# Shaping a minibinder for a Trm112 family protein

The target is a Trm112 family protein from Verrucomicrobiaceae.

Target sequence: MPTPPEVLALLRCPATKQPLRAATAEEKKAHGIPESEDALVSQDGTHIYGSPDGLPRLLSAKEVTPEDEG

Starting minibinder: SNEIVDIDEMIEFLSEEQKERVRKLFGGEDYVTVDELIDRIKKRGNNRFRFTDDGDFVYFYLNSEKGQKLKYVAEDIKAALPIALWVVSVLYQ

This is the structural model for those sequences.
Amino acid sequence: MPTPPEVLALLRCPATKQPLRAATAEEKKAHGIPESEDALVSQDGTHIYGSPDGLPRLLSAKEVTPEDEG
Amino acid sequence: SNEIVDIDEMIEFLSEEQKERVRKLFGGEDYVTVDELIDRIKKRGNNRFRFTDDGDFVYFYLNSEKGQKLKYVAEDIKAALPIALWVVSVLYQ
């Protein structure tokens, strides 16, 4: 389920506070995100976020602890 | 007093199914205060939703019952509320 443009326009990257945009297919491939999964990226391309449950998971690497990943 | 928001305007971008889910929070009300909207969002999420404000940005947090943590950042509360309503419309029926 894609993030609506209206929501995307309101969101800020938690790390950089930049606006977010939809990630391209190439950006998703480079970061190991499935083609079927929606992804958002900071305007400068430095922080990318997937949507494993259909909602963007906008968590920093620190907030995604090793315990959560296994 | 507390700022008044137009529910229909705020959720205009949602699908008709999503709009119906949001409107159930308000019993058909067209206008509510910002505080009432926040309260209804929190109650719908069984208090798993939080809003915080650091003076520069507003943060909307969710701890799902499955243990997932979600965090959304917006410039101010007026921007955070449509995001929160979208999240509610996706998570709850």

Every structure and change in binding here is a prediction, not a measurement.

## The third strand and third helix

We begin with three replacements in the binder: glutamate in place of Lys69, tyrosine in place of Glu75 and leucine in place of Ile83. This candidate ranks lower than the starting design, which remains our baseline. Tyr75 cannot keep the salt bridge to the target's Arg12, and Leu83 reaches only Leu11 of the target's greasy Val7, Leu10 and Leu11 patch. Glu69 gains a backbone hydrogen bond to target Ser60, apparently too little compensation.

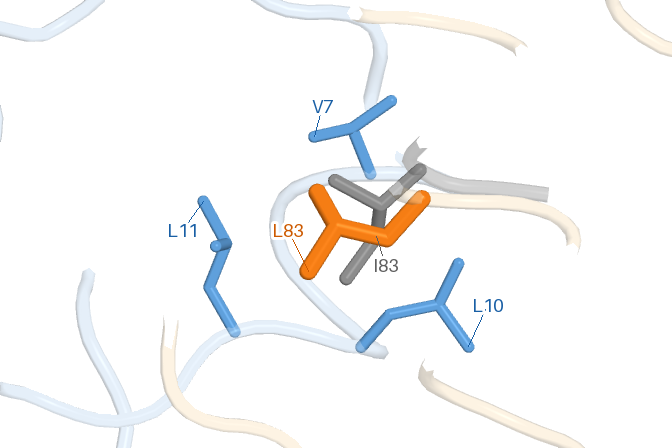
Leucine in place of Ile83 beside Val7, Leu10 and Leu11, with the old side chain gray, the new one orange and target residues blue. Throughout, dashed lines are the polar contacts of just the one model drawn; only those that persist from model to model count as bonds in the text.

Next come isoleucine in place of Leu62, proline in place of Lys69 and lysine in place of Val90. Predicted affinity holds level, so the baseline stays. Positions 62 and 69 have little contact before or after. Lys90 rests against the target's Leu55 as valine did, presumably using its hydrocarbon stem.

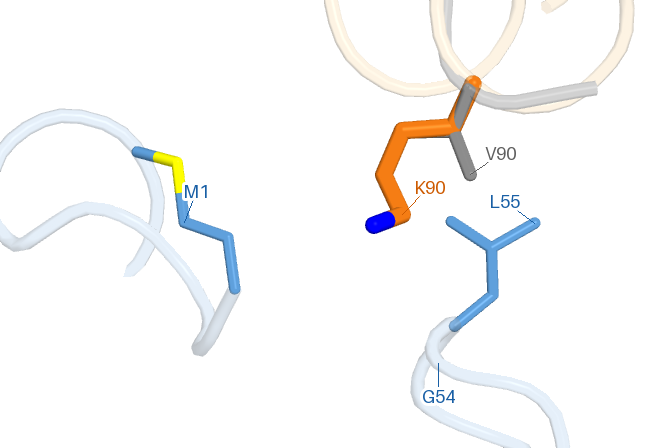
Lysine in place of Val90, near target Met1, Gly54 and Leu55.

## Around the target's Arg12 and Lys17

With tyrosine in place of Phe57, isoleucine in place of Leu70 and lysine in place of Glu75, the candidate ranks about the same and is set aside. Tyr57 keeps the target's Lys17 but leaves Arg12, Ile70 leaves target Leu55, and the Arg12 salt bridge goes. The contacts don't explain why this costs so little.

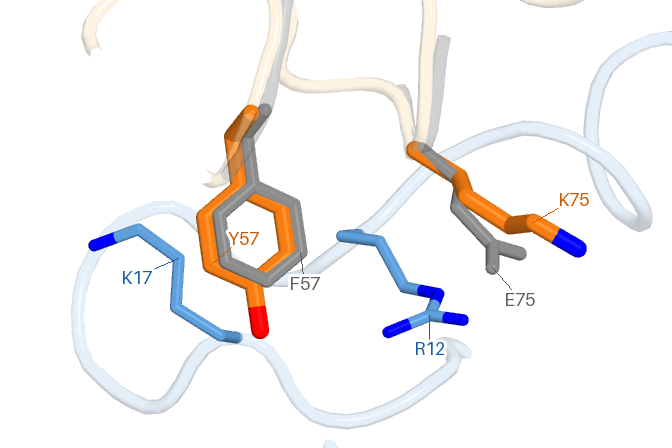
Tyrosine in place of Phe57 and lysine in place of Glu75, by target Arg12 and Lys17.

Now take aspartate in place of Phe57, tryptophan in place of Val87 and isoleucine in place of Val90. This is expected to reduce affinity sharply. Yet Asp57 forms salt bridges with the target's Arg12 and Lys17, and Ile90 adds target Met1. Perhaps exposed charge pairs are a poor trade for an aromatic ring, or Trp87, which only grazes target Leu55, is hard to accommodate.

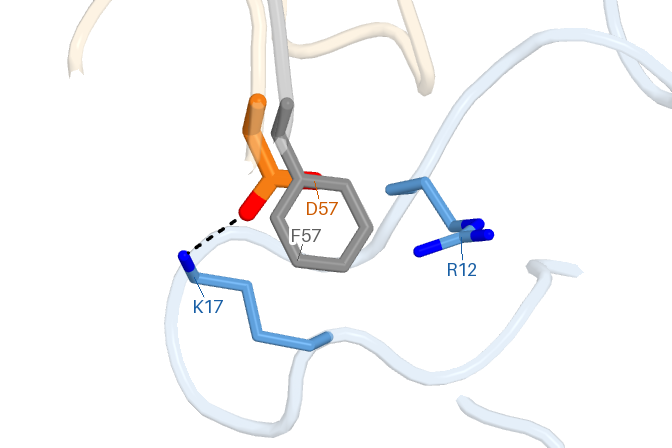
Aspartate in place of Phe57, with target Arg12 and Lys17.

## Along the target's C-terminal loop

Leucine in place of Phe13, glutamine in place of Lys71 and serine in place of Leu91 give a candidate that underperforms in silico. Leu13 loses the target's Pro4 and Val7, and Ser91 loses Leu55. Gln71 trades a salt bridge with target Glu63 for contact with Pro14 and a backbone hydrogen bond to Leu58. Reduced hydrophobic cover may be the cost.

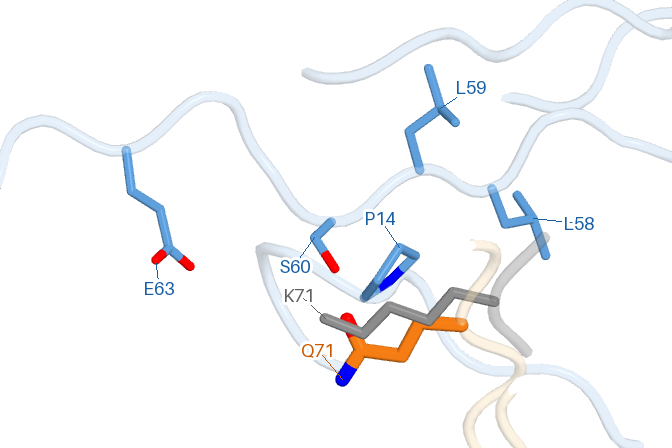
Glutamine in place of Lys71, among target Pro14, Leu58, Leu59, Ser60 and Glu63.

Consider arginine in place of Lys69, isoleucine in place of Pro82 and arginine in place of Val90. The set is expected to enhance affinity, and becomes the baseline. Where lysine only skimmed the target, Arg69 pairs with its Asp68 and hydrogen-bonds to the Glu63 backbone. Arg90 keeps target Leu55, adds Met1 and bonds to the Gly54 backbone, while Ile82 retains Leu10. Arginine's reach and hydrogen-bonding tip plausibly help, though no replacement is tested alone.

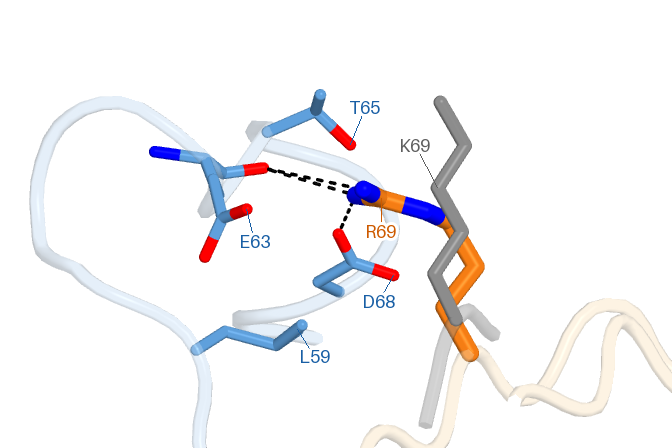
Arginine in place of Lys69, near target Leu59, Glu63, Thr65 and Asp68.

We then try glutamate in place of Asp54, glutamate in place of Gln68 and methionine in place of Lys71. By the model, this candidate is less likely to bind. Neither glutamate holds a contact. Met71 gains a backbone bond to the target's Leu58 but gives up Leu59 and the Glu63 salt bridge, and the binder's Tyr72 slips off target Pro56. The strand may be less well seated.

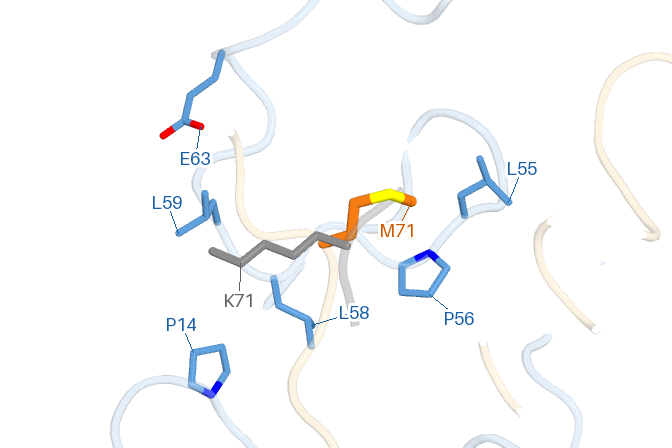
Methionine in place of Lys71, amid target Pro14, Leu55, Pro56, Leu58, Leu59 and Glu63.

Alanine in place of Phe13, tyrosine in place of Arg69 and leucine in place of Ala74 rank far lower. Ala13 loses the target's Pro4 and Val7, and Tyr69 loses the bonds to Glu63 and Asp68. Leu74 newly meets target Leu10 and Leu11, but its bulk could crowd the interface.

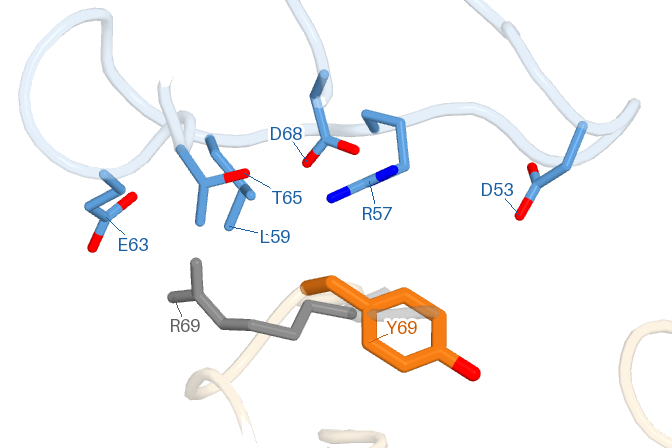
Tyrosine in place of Arg69, with target Asp53, Arg57, Leu59, Glu63, Thr65 and Asp68.

## Beside the target's Pro14

With tyrosine in place of Phe57, lysine in place of Arg69 and alanine in place of Val73, expected affinity is essentially unchanged, and we keep the baseline. Lys69 drops arginine's bonds, while Ala73 keeps its backbone bond to the target's Arg12 with less side-chain contact. Gains at target Lys17 may compensate: Tyr57 bonds to its backbone, and the binder's Asp54 and Asp56 pair with its charge.

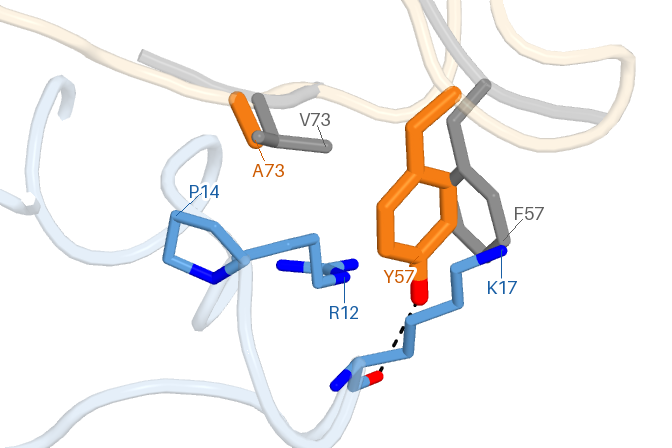
Alanine in place of Val73 and tyrosine in place of Phe57, by target Arg12, Pro14 and Lys17.

Now we put proline in place of Phe13, methionine in place of Lys71 and serine in place of Ala79. The candidate outperforms the baseline in silico and takes over that role. Met71 gives up the Glu63 salt bridge and lies against the target's Pro14 and Leu59, suitably nonpolar partners. Ser79 keeps target Leu10. Pro13 leaves the interface, while the binder's Arg21 engages target Glu6 and Leu10, suggesting the first helix has resettled. Met71 also appeared in a lower-ranked candidate, so context seems to matter.

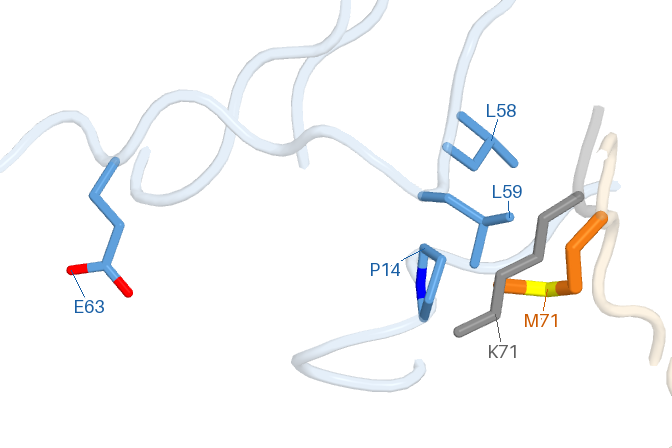
Methionine in place of Lys71, near target Pro14, Leu58, Leu59 and Glu63.

Glutamate in place of Gln68, lysine in place of Met71 and alanine in place of Val73 are expected to reduce affinity. Glu68 swaps a hydrogen bond to the target's Asp53 for a salt bridge with Arg57, Lys71 regains Glu63, and Ala73 keeps valine's partners. The binder's Arg90 leaves target Leu55. The added charge pairs may not repay lost nonpolar contact.

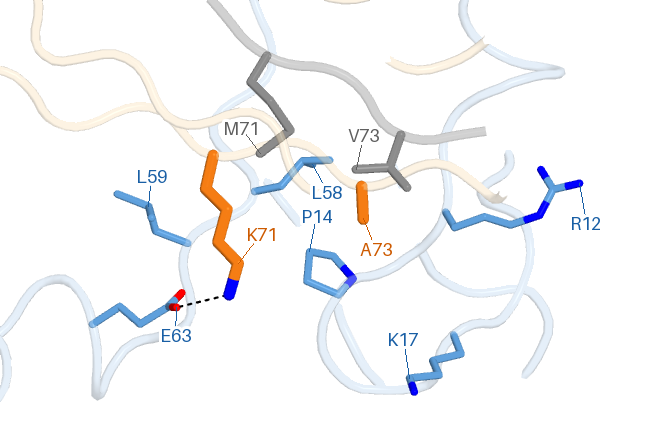
Alanine in place of Val73 and lysine in place of Met71, with target Arg12, Pro14, Lys17, Leu58, Leu59 and Glu63.

Tyrosine in place of Phe57, tryptophan in place of Met71 and aspartate in place of Ile83 make binding far less likely, by the model. No reliable complex emerges, so new contacts are unknown. Tyr57 has been tolerated before. Suspicion falls on a charge against the target's Leu10 and Leu11, or a bulky ring by its Pro14 and Leu59.

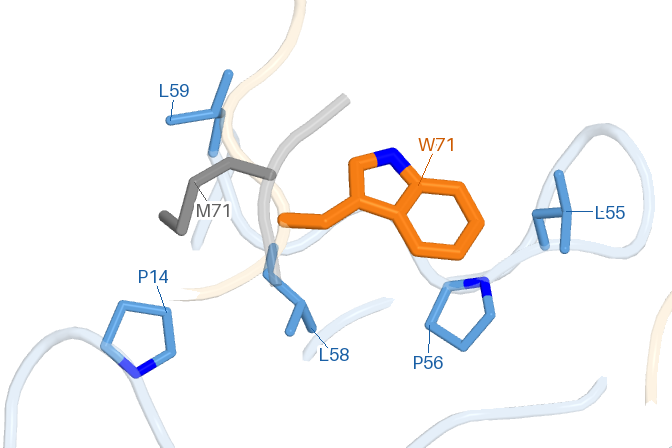
Tryptophan in place of Met71, laid onto the baseline's pose near target Pro14, Leu55, Pro56, Leu58 and Leu59.

## The first helix and the third strand

Arginine in place of Lys24, isoleucine in place of Leu25 and threonine in place of Val87 rank lower. Arg24 still meets the target's Glu6, and position 87 still only brushes Leu55. Ile25, branched nearer the backbone, misses target Pro4, and the binder's Gln68 loses its bond to Asp53. Either loss could contribute.

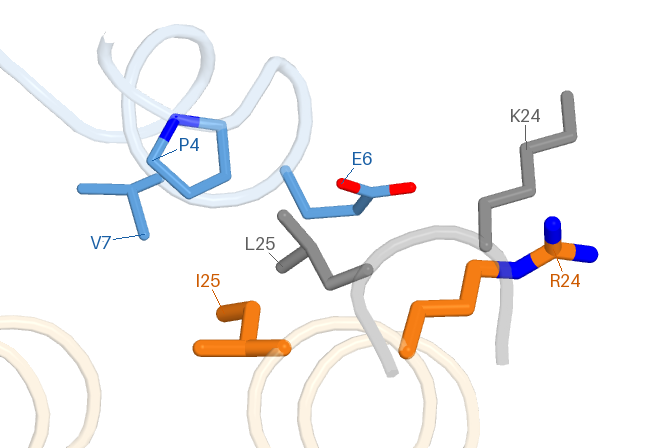
Isoleucine in place of Leu25 and arginine in place of Lys24, by target Pro4, Glu6 and Val7.

With tyrosine in place of Met71, phenylalanine in place of Tyr72 and arginine in place of Glu75, the candidate underperforms badly in silico. Lacking a hydroxyl, Phe72 loses the hydrogen bond to the target's Pro56 backbone. Tyr71 trades target Leu59 for Glu63, Arg75 cannot salt-bridge to Arg12, and the first helix sheds contacts. Since losing Glu75 was once tolerated, the aromatic replacements look likelier causes.

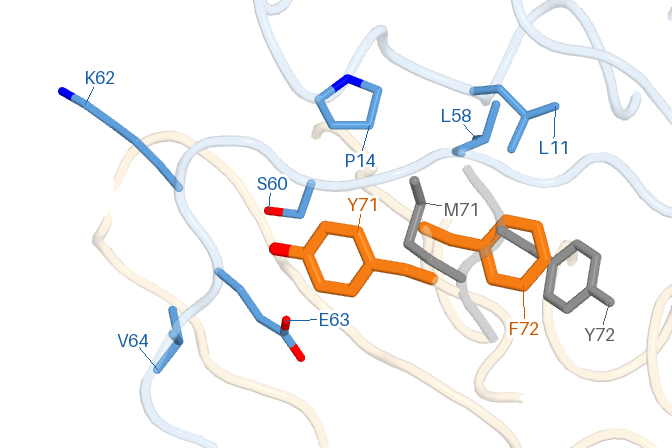
Tyrosine in place of Met71 and phenylalanine in place of Tyr72, with the old binder laid onto the new pose near target Leu11, Pro14, Leu58 and Glu63.

Aspartate in place of Arg21, aspartate in place of Tyr59 and lysine in place of Tyr72 are expected to reduce affinity greatly. The model finds no convincing placement. Lys72 would put a charge where the ring met the target's Leu11, Pro56 and Leu58, and Asp21 might repel its Glu6. Tyr59 had scarcely any target contact.

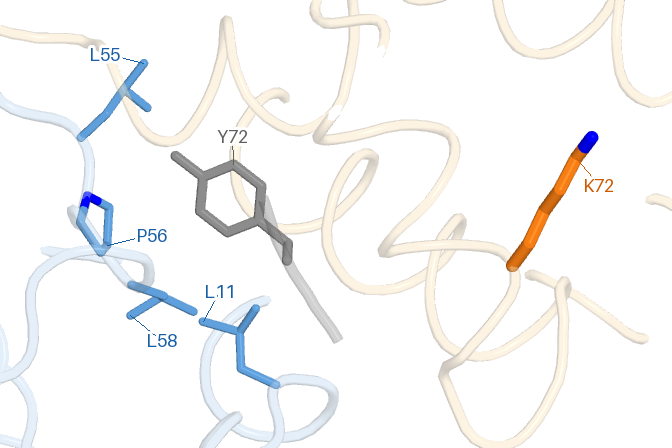
Lysine in place of Tyr72, laid onto the baseline's pose among target Leu11, Leu55, Pro56 and Leu58.

Take asparagine in place of Arg21, histidine in place of Leu70 and lysine in place of Glu75. This candidate ranks lower. The shorter Asn21 loses the target's Leu10 and the bond to the Glu6 backbone, and His70 leaves target Arg57. Lys75 sits close to the like-charged Arg12, which may add a penalty here.

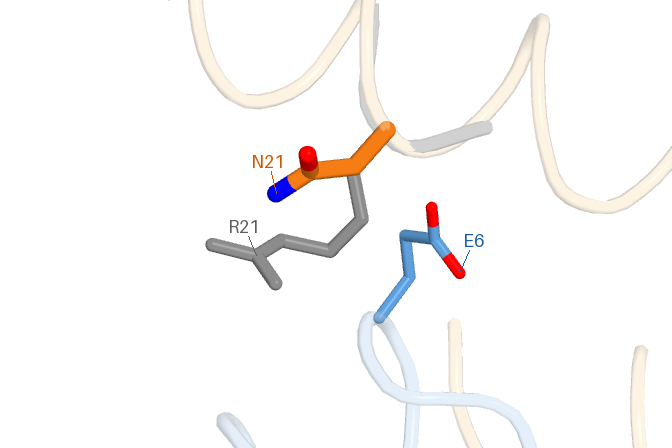
Asparagine in place of Arg21 beside target Glu6, with the old binder laid onto the new pose.

Lysine in place of Met71, alanine in place of Val73 and lysine in place of Arg90 leave the candidate less likely to bind, by the model. Lys71 again pairs with the target's Glu63 and adds Leu58. But Ala73 has less contact with target Arg12, Lys90 loses the Gly54 backbone bond, and the binder's Arg21 disengages. These losses may outweigh the gains.

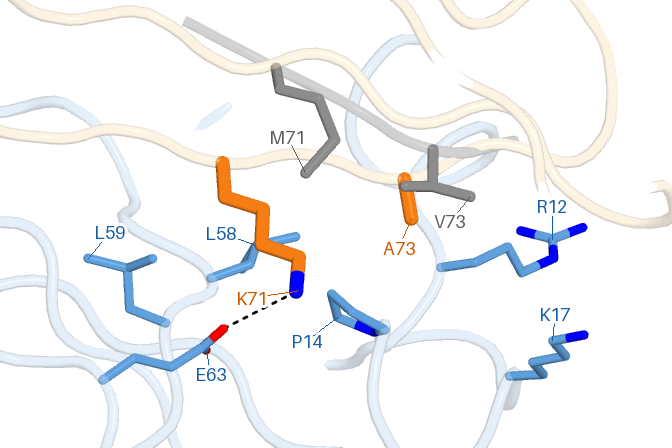
Alanine in place of Val73 and lysine in place of Met71, near target Arg12, Pro14, Lys17, Leu58, Leu59 and Glu63.

## The whole interface

The best design is the standing baseline, carrying Pro13, Arg69, Met71, Ser79, Ile82 and Arg90. It ranks far higher than the start, with a confidently predicted interface.

Final sequence: SNEIVDIDEMIEPLSEEQKERVRKLFGGEDYVTVDELIDRIKKRGNNRFRFTDDGDFVYFYLNSEKGQRLMYVAEDIKSALIIALWVVSRLYQ

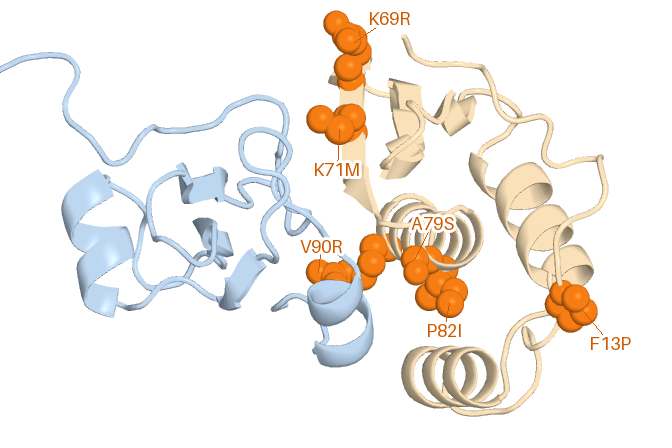
The final complex, with the target pale blue, the binder pale orange and side chains that differ from the start as orange spheres.

Although replacements always came in groups, the predictions favor a hydrophobic center with well-placed hydrogen bonds. On the binder's third strand, that means Tyr72 against the target's Leu11, Pro56 and Leu58, a backbone bond from Val73 to target Arg12, and flexible, nonpolar Met71 over Pro14 and Leu59. The binder's Ile82, Ile83, Trp86 and Leu91 cover the target's N-terminal helix and Leu55, with Leu25 against Pro4 and Val7.

At the rim, the predictions favor long arginines at binder positions 21 and 90 that reach the target's backbone, and an aromatic ring at 57 by target Arg12 and Lys17. Glu75 complements Arg12 but appears less essential, as does Arg69, whose bonds do not persist in the final complex. They argue against charges at 72 or 83, large rings at 71, and giving up close nonpolar contact just to add salt bridges.